Student: The target is an ABC transporter ATP-binding protein from Actinomycetes.

Target sequence: MPGKEPDRSKEPDRSKERIVSLAAPPPVLSARGQRKEYGTGEGLVRAVDGVDLDVGAGETVAITGPSGCGKSTLLHLLGGLDRPSGGEVRLNGRRIDDLGEKALARVRRTEVAYVFQSFHLLEELTAVENVELPALLAGRSPRSARRRALDLLDRLGLAGRARHLPSALSGGQRQRVAVARALSNEPLAVLADEPTGNLDSAATADVLRLFAELRDAGQTLVIVTHDPRVAAAADRAFSMRDGVLAGESGPAGPACGRLAGAEG

Starting nanobody: EVQLVESGGGVVQPGGSLRLSCAASGFTFSRAIMYWYRQAAGIERELIASISRDGGTNYVDSVKGRFTISRDNSENTMYLQMNSLRAEDTGLYYCAAVVVEGYLSAFYWGQGTLVTVSS

Structure prediction before any mutation:
């Protein structure tokens, strides 16, 4: 029987609702009607102006566009660094846009992780001390946090650099440390904001290979960037303009956007 | 405003003991990771001990067995008990903290307290 509800004189026909989920897993990230506004009245700016986006488990999604188009703002909404002016964001089916600050801080601490263009490594701490930090802040024992951090650094080719301060690391090595730190608490999604923007071409290629390895290991990634090489390496890419997603492309063929994955 | 204020430094003979304190304010102390650093004349500041939010500790080899770091979250205070002091332990001792600010973390220094080990 179709759904039976009292007093529904003008309801739309629900039998046309798409049967979505029997063949597809739910998205890790889901954004609906995302808006972010600054100012009021005639000075109102809509940095994000009605964005819908789903990101599946193990998927790499790229968001491209010119400077100031809203892509970093959108990324901050997806991971709970900032709150939307409207719409909803879901992480593994749970709404996060409406959480209180304590609950949202818990999401940011363990369920999502950010990688930034400027690395945000603490210059006073060695690579391993930076990588273990999220686990320590989440209440893990020092022994457990250190073991995890050393394992992550080893897997990322930095075992010999574990006791180096960031000042003794190249930009590419600093970004690998930042990625290792992001993985410390086994997040559902890694959200990268211009992760190659401070790197030369060779270091950029290395970081893209790292992201391909993470994707192949099942890590969900969302990357905002202006670099077309990053967009070509993603499973899906969206262009963003004036606060909206303006286009979508799927995975490129083996000769185009699959170079990072083919190298693996 | 984050503040870290060290105390307890002084002059002591070799083999002696001192207890340093670091009074903290302006952040949630129980959720911070706390550190002791020292700086001898002409040497870069070095990490010597750390204590996690749950009380787990780490030490550099040169102070293991002689120094004990501890914290009292009810008093927002970290301590460094220094025993069997040697001349090479002379220097400025700094309290430091990693404090969560939003998504990011920040590193803060205290002002330092002087420890002089001399006969």
């Amino acid at each position: 029987m179709p759904g039976k509800e009292p007093d529904r004189s003008k309801e739309p026909d629900r039998s046309k609702e798409r049967i979505v989920s029997l063949a597809a897993p739910p998205p890790v990230l889901s954004a609906r009607g995302q808006r972010k506004e600054y100012g009021t009245g005639e000075g109102l700016v809509r940095a994000v102006d009605g964005v819908d986006l789903d990101v599946g488990a193990g998927e790499t999604v790229a968001i491209t566009g010119p400077s100031g188009c809203g892509k970093s703002t959108l990324l901050h909404l997806l991971g709970g660094l900032d709150r939307p002016s409207g719409g909803e964001v879901r992480l593994n089916g749970r709404r996060i846009d409406d959480l209180g600050e304590k609950a949202l801080a818990r999401v940011r601490r363990t369920e999502v992780a950010y990688v930034f263009q400027s690395f945000h490594l603490l210059e006073e701490l060695t690579a391993v001390e930076n990588v273990e930090l999220p686990a320590l802040l989440a209440g893990r024992s020092p022994r457990s946090a250190r073991r995890r951090a050393l394992d992550l650094l080893d897997r990322l080719g930095l075992a010999g650099r574990a006791r180096h301060l960031p000042s003794a690391l190249s930009g590419g090595q600093r970004q690998r440390v930042a990625v290792a730190r992001a993985l410390s608490n086994e997040p559902l999604a890694v959200l990268a904001d211009e992760p190659t923007g401070n790197l030369d071409s060779a270091a950029t290629a290395d970081v893209l290979r790292l992201f391909a390895e993470l994707r192949d290991a099942g890590q969900t990634l969302v990357i905002v960037t202006h670099d077309p090489r990053v967009a070509a390496a993603a499973d899906r890419a969206f262009s963003m303009r004036d606060g909206v997603l303006a286009g979508e492309s799927g995975p490129a063929g083996p000769a185009c956007g699959r170079l990072a994955g083919a190298e693996g | 405003e984050v503040q870290l204020v060290e105390s307890g430094g002084g002059v002591v003979q070799p083999g002696g003991s001192l207890r340093l304190s670091c009074a903290a304010s302006g952040f949630t102390f129980s959720r911070a990771i706390m550190y002791w650093y020292r700086q001898a004349a002409g040497i870069e500041r070095e990490l010597i001990a750390s204590i996690s939010r749950d009380g787990g500790t780490n030490y550099v080899d040169s102070v293991k067995g002689r120094f004990t770091i501890s914290r009292d979250n009810s008093e927002n205070t970290m301590y460094l008990q220094m025993n069997s002091l040697r001349a090479e332990d002379t220097g400025l001792y700094y309290c430091a903290a990693v404090v969560v600010e939003g998504y990011l973390s920040a590193f803060y220094w205290g002002q330092g307290t002087l420890v002089t080990v001399s006969s």

Tutor: Every structure and outcome here is a computed view of the interface, not a laboratory measurement.

Student: What does R53Y do in the nanobody's CDR2?

Tutor: R53 lies against target L137 and hydrogen-bonds to its backbone. With tyrosine, predicted affinity falls sharply. No reliable pose emerges, perhaps because a rigid ring cannot reproduce arginine's reach to that backbone.

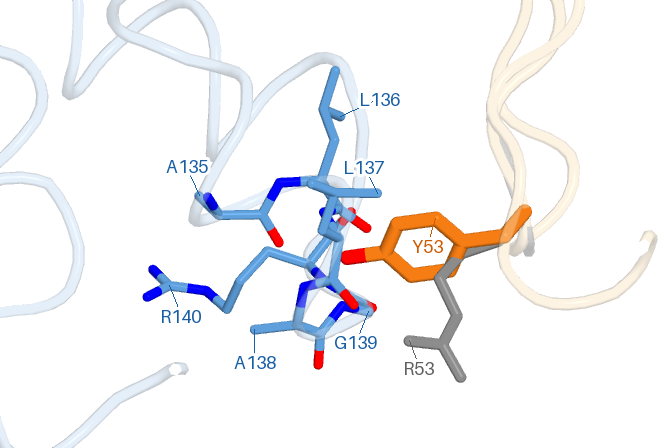
R53Y overlaid on the earlier pose near target L137, with the old side chain gray, the new one orange and the target blue. Throughout, dashed lines are the polar contacts of just the one model drawn; the text goes by what most predictions agree on, which may be fewer bonds.

Student: What about G56W with Y103I?

Tutor: G56 in CDR2 grazes target P142, while Y103 in CDR3 sits among target L81, R108, A113, Y114 and F116, bonding to the Y114 backbone. The variant comes out far behind in the prediction, without a dependable pose. Losing the ring is a plausible cause, though the added tryptophan may contribute.

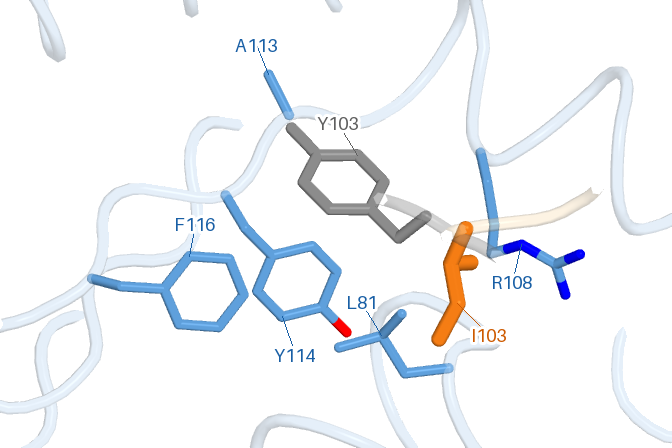
Y103I overlaid near target L81, Y114 and F116.

Student: And A106S, in CDR3?

Tutor: A106 only brushes target L122. Predicted binding is greatly reduced, and the nanobody's placement becomes uncertain. So slight a contact does not explain this.

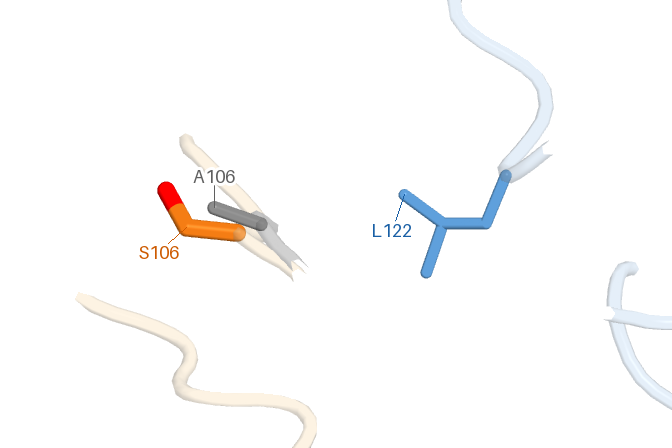
A106S overlaid beside target L122.

Student: How do D54S and V98F fare together?

Tutor: D54 in CDR2 skims target G139 and R140, and V98 in CDR3 rests on target L122 and L133. The pair is predicted to weaken binding severely, leaving no settled pose. Phenylalanine might crowd the leucines, but either mutation could be responsible.

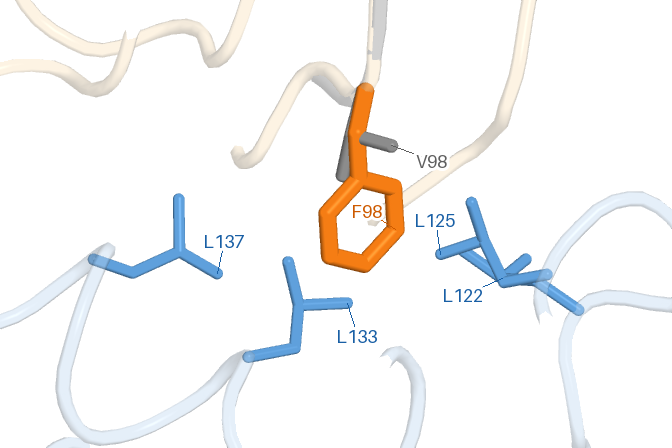
V98F overlaid among target L122, L125, L133 and L137.

Student: And D54S alone?

Tutor: This changes only the residue skimming target G139 and R140. Predicted affinity again falls steeply, with no reliable pose, so the previous loss need not come from V98F. Aspartate's negative charge may matter near target R140.

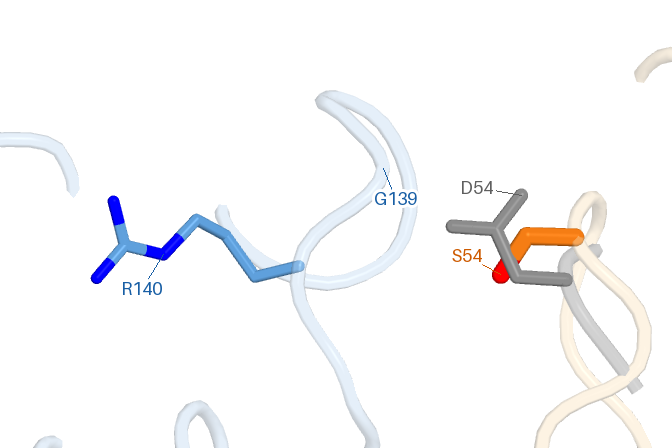
D54S beside target G139 and R140.

Student: What happens with S105M?

Tutor: S105 in CDR3 scarcely reaches target L122, L133 and L137. Predicted binding is improved, and this becomes the working design. Methionine lies against target L133, L137 and R181, probably filling a largely nonpolar helical patch that serine leaves open.

The pose also shifts. In the framework, E44 gains a salt bridge to target R163, and R45 replaces Y37 in bonding to the backbone of target E124. Binder I33 leaves target L136, and binder R53 loses its backbone hydrogen bond.

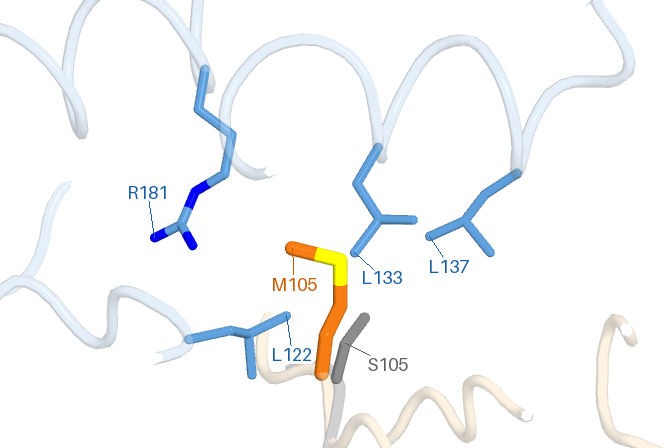
S105M among target L122, L133, L137 and R181.

Student: What about N58S with G102I?

Tutor: N58 in CDR2 bonds to the backbone of target G139 and touches S141, while G102 in CDR3 grazes target L81 and R108. Predicted affinity falls far below the working design's, and no convincing pose remains. Serine may be too short for the bond, or isoleucine may strain a loop that needs glycine's flexibility.

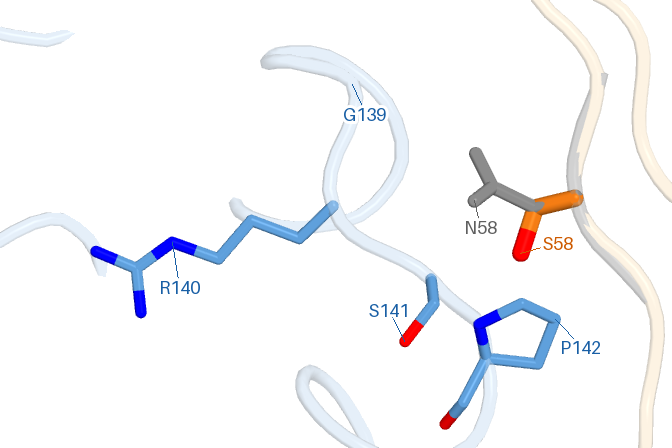
N58S overlaid along target G139 to P142.

Student: And A106S together with F107M?

Tutor: A106 still brushes target L122, and its CDR3 neighbor F107 covers target L122 and L125. This variant comes out ahead in the prediction, so both mutations are kept. The new residues make the same contacts, while binder W109 stops leaning on target E124. Flexible methionine may fit the leucines better, but its effect is not isolated. Since A106S alone does badly in the starting design, its effect seems to depend on context.

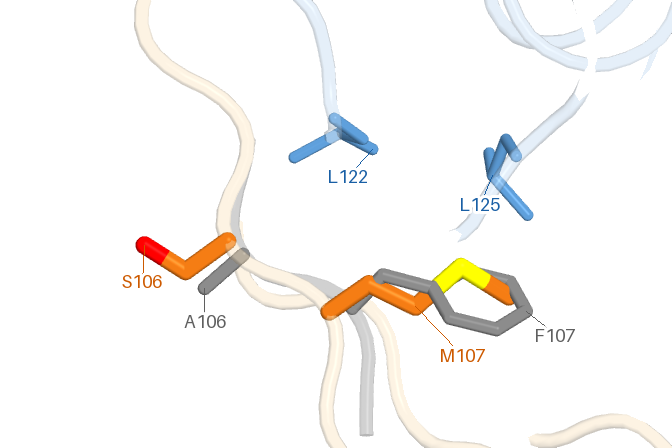
F107M and A106S beside target L122 and L125.

Student: What does N58Q do?

Tutor: N58 holds the backbone of target G139 and touches S141. Predicted binding is essentially unchanged, so asparagine stays. Glutamine keeps the hydrogen bond and rests against G139, and binder E44 gains a salt bridge to target R146. Either amide seems able to serve this loop.

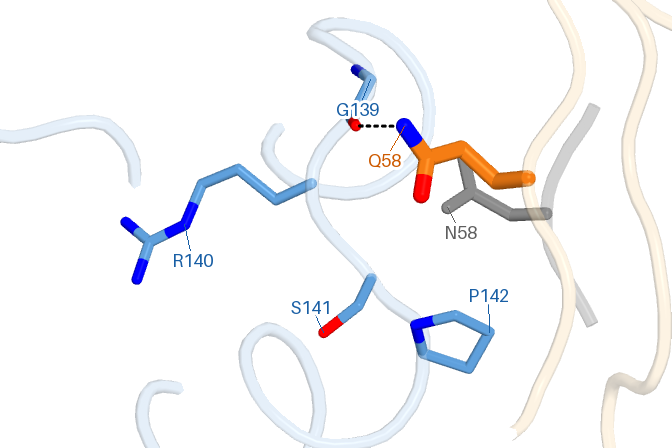
N58Q along target G139 to P142.

Student: How about Y59M with G102Y?

Tutor: Y59 in CDR2 lightly touches target P142, as G102 does target L81 and R108. Predicted affinity drops sharply. Y102 meets target L81 and bonds to its backbone, while M59 has no steady contact. The pose shifts, restoring the earlier contacts of binder I33 and R53 but bringing binder R31 near the like-charged target R109. The framework loses its salt bridges to target R163 and E129 and its bond to the E124 backbone. Those costs probably outweigh the gains.

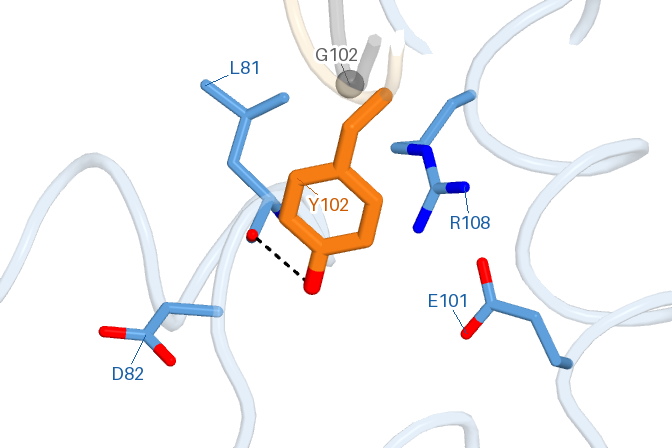
G102Y near target L81, D82 and R108.

Student: And Y103F with L104S?

Tutor: Y103 now bonds to the backbone of target G79 and nestles among L81, R108, V112, A113, Y114 and F116. Next along CDR3, L104 lies on target F116 and H120. Predicted binding is greatly reduced, with no trustworthy pose. The variant removes both a hydrogen-bonding hydroxyl and a nonpolar side chain, and either loss could matter.

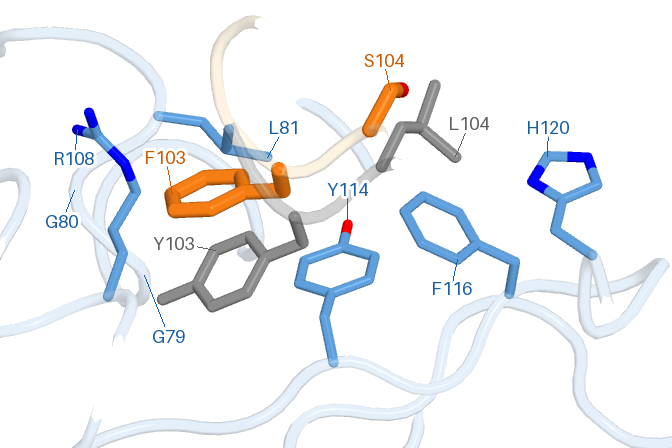
Y103F and L104S overlaid near target G79, F116 and H120.

Student: What about Y35L with Y103M?

Tutor: Y35 in CDR1 skims target L133, L136 and L137, and Y103 fills the pocket just described. The variant lands far behind in the prediction. L35 makes no steady contact, and M103 touches target H76, L81 and F116 without the G79 bond. Binder L104 also loses target F116. A poorly filled pocket is a likely cause, though Y35L may share the blame.

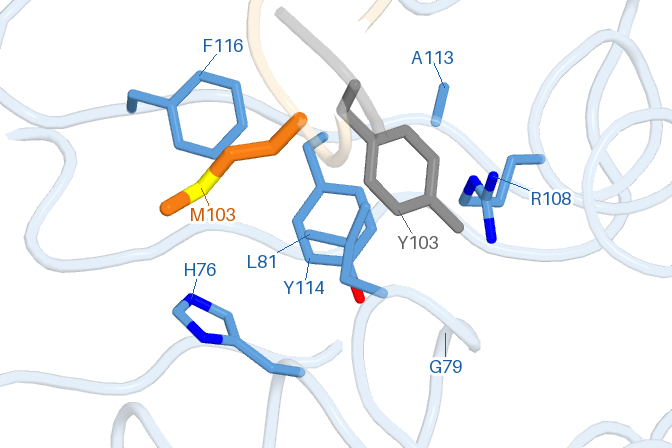
Y103M near target H76, G79, L81 and F116.

Student: What does I33V do?

Tutor: I33 in CDR1 rests on target L137. Predicted affinity rises, and valine joins the working design. It keeps that contact, and binder V100 now reaches L137 too. The smaller side chain may leave room for CDR3 to settle.

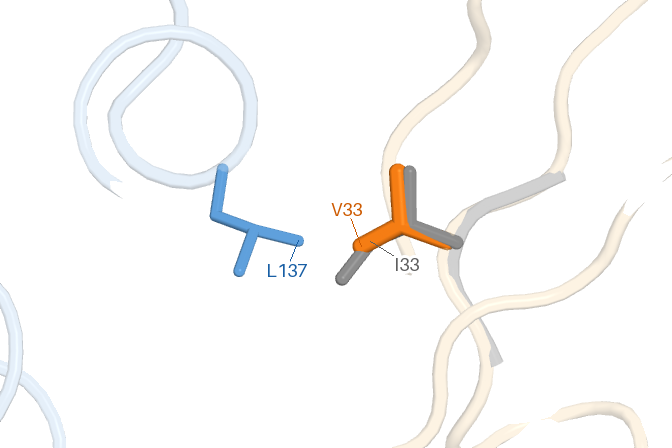
I33V beside target L137.

Student: And L104F?

Tutor: L104 sits against target F116 and H120. The mutation is predicted to weaken binding. Phenylalanine touches the same two residues, so the contacts offer no explanation, though leucine's shape may simply fit better.

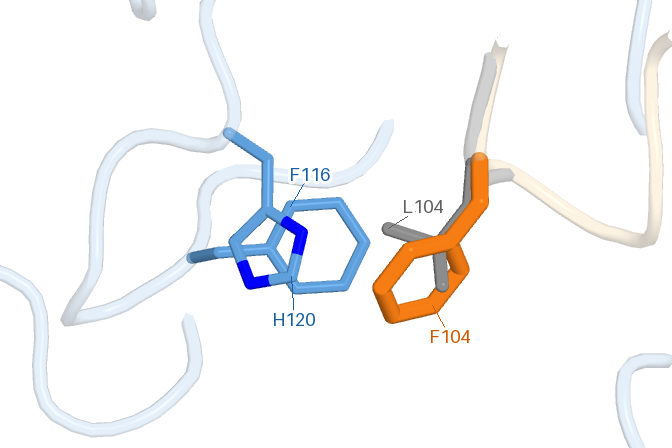
L104F beside target F116 and H120.

Student: How does M105F fare?

Tutor: M105 contacts target L133, L137 and R181. Predicted affinity stays about level, and methionine is retained. The ring keeps those partners and adds target L122 and P134, so touching more residues does not automatically help.

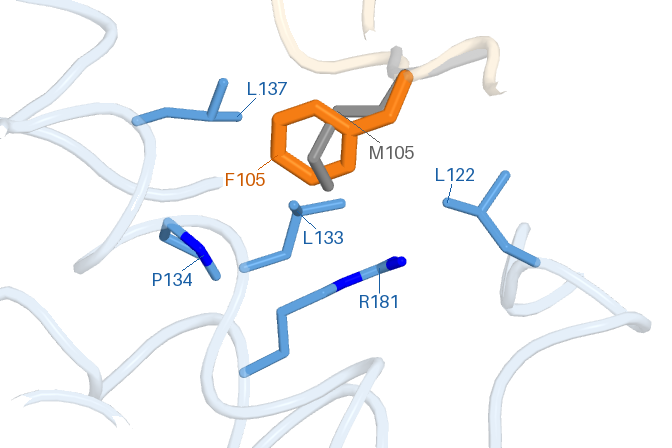
M105F among target L122, L133, P134, L137 and R181.

Student: What about V98I with M105I?

Tutor: V98 now leans on target L137, and M105 spans target L133, L137 and R181. Predicted binding is much reduced. I98 adds target L133 and binder N58 picks up target P142, but I105 keeps only L137. The branched isoleucine may lack the reach needed at 105, although crowding at 98 is also possible.

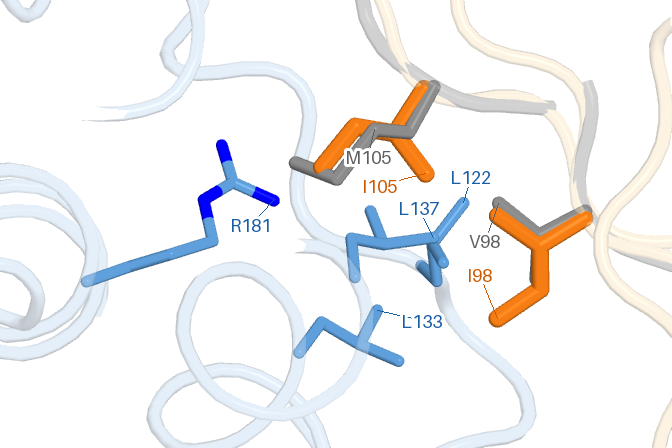
M105I and V98I near target L133, L137 and R181.

Student: And V33L with L104Y?

Tutor: V33 touches target L137, and L104 meets target F116 and H120. This pair comes out far behind in the prediction. Both positions keep their partners, and binder N58 adds target P142, so the contacts do not explain the drop. Extra bulk is a reasonable guess, since isoleucine at 33 and phenylalanine at 104 also trail the smaller residues.

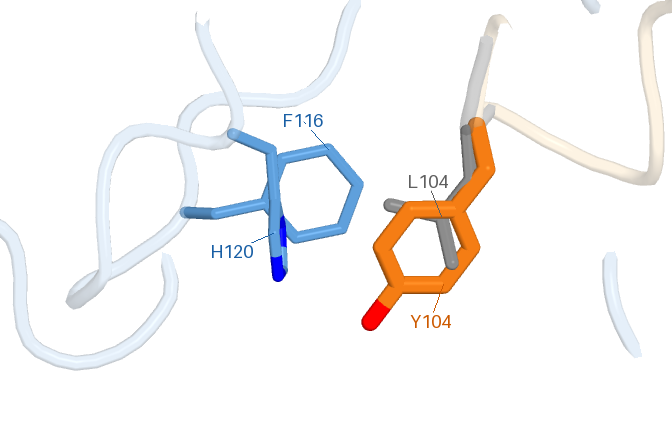
L104Y beside target F116 and H120.

Student: Which design ranks highest overall?

Tutor: The one carrying I33V, S105M, A106S and F107M. Its predicted binding is far better than the starting nanobody's, and its interface is modelled with confidence.

Final sequence: EVQLVESGGGVVQPGGSLRLSCAASGFTFSRAVMYWYRQAAGIERELIASISRDGGTNYVDSVKGRFTISRDNSENTMYLQMNSLRAEDTGLYYCAAVVVEGYLMSMYWGQGTLVTVSS

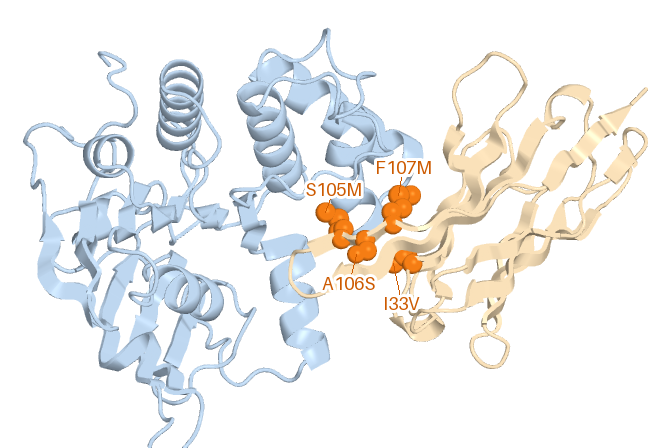
The final complex, with the target pale blue, the binder pale orange and the changed side chains as orange spheres.

Student: So what does this target want from a binder?

Tutor: The predictions favor a CDR3 with tyrosine at 103, filling the pocket around target L81, Y114 and F116 and bonding to its backbone, and with leucine at 104 against target F116 and H120. The patch at target L133 and L137 suits a long nonpolar residue at 105, methionine or phenylalanine, with compact valines at 33, 98 and 100 gathered around L137. Methionine at 107, paired with serine at 106, covers target L122 and L125.

Around this core, the favored design has an amide at 58 for the backbone of target G139, and salt bridges from framework E44, R45 and D61 to target R163, E129 and R143, respectively.

The predictions argue against R53Y, D54S and aromatic rings at 104. Replacing G102 or Y103, or enlarging V98, also looks risky, though that evidence comes only from paired mutations.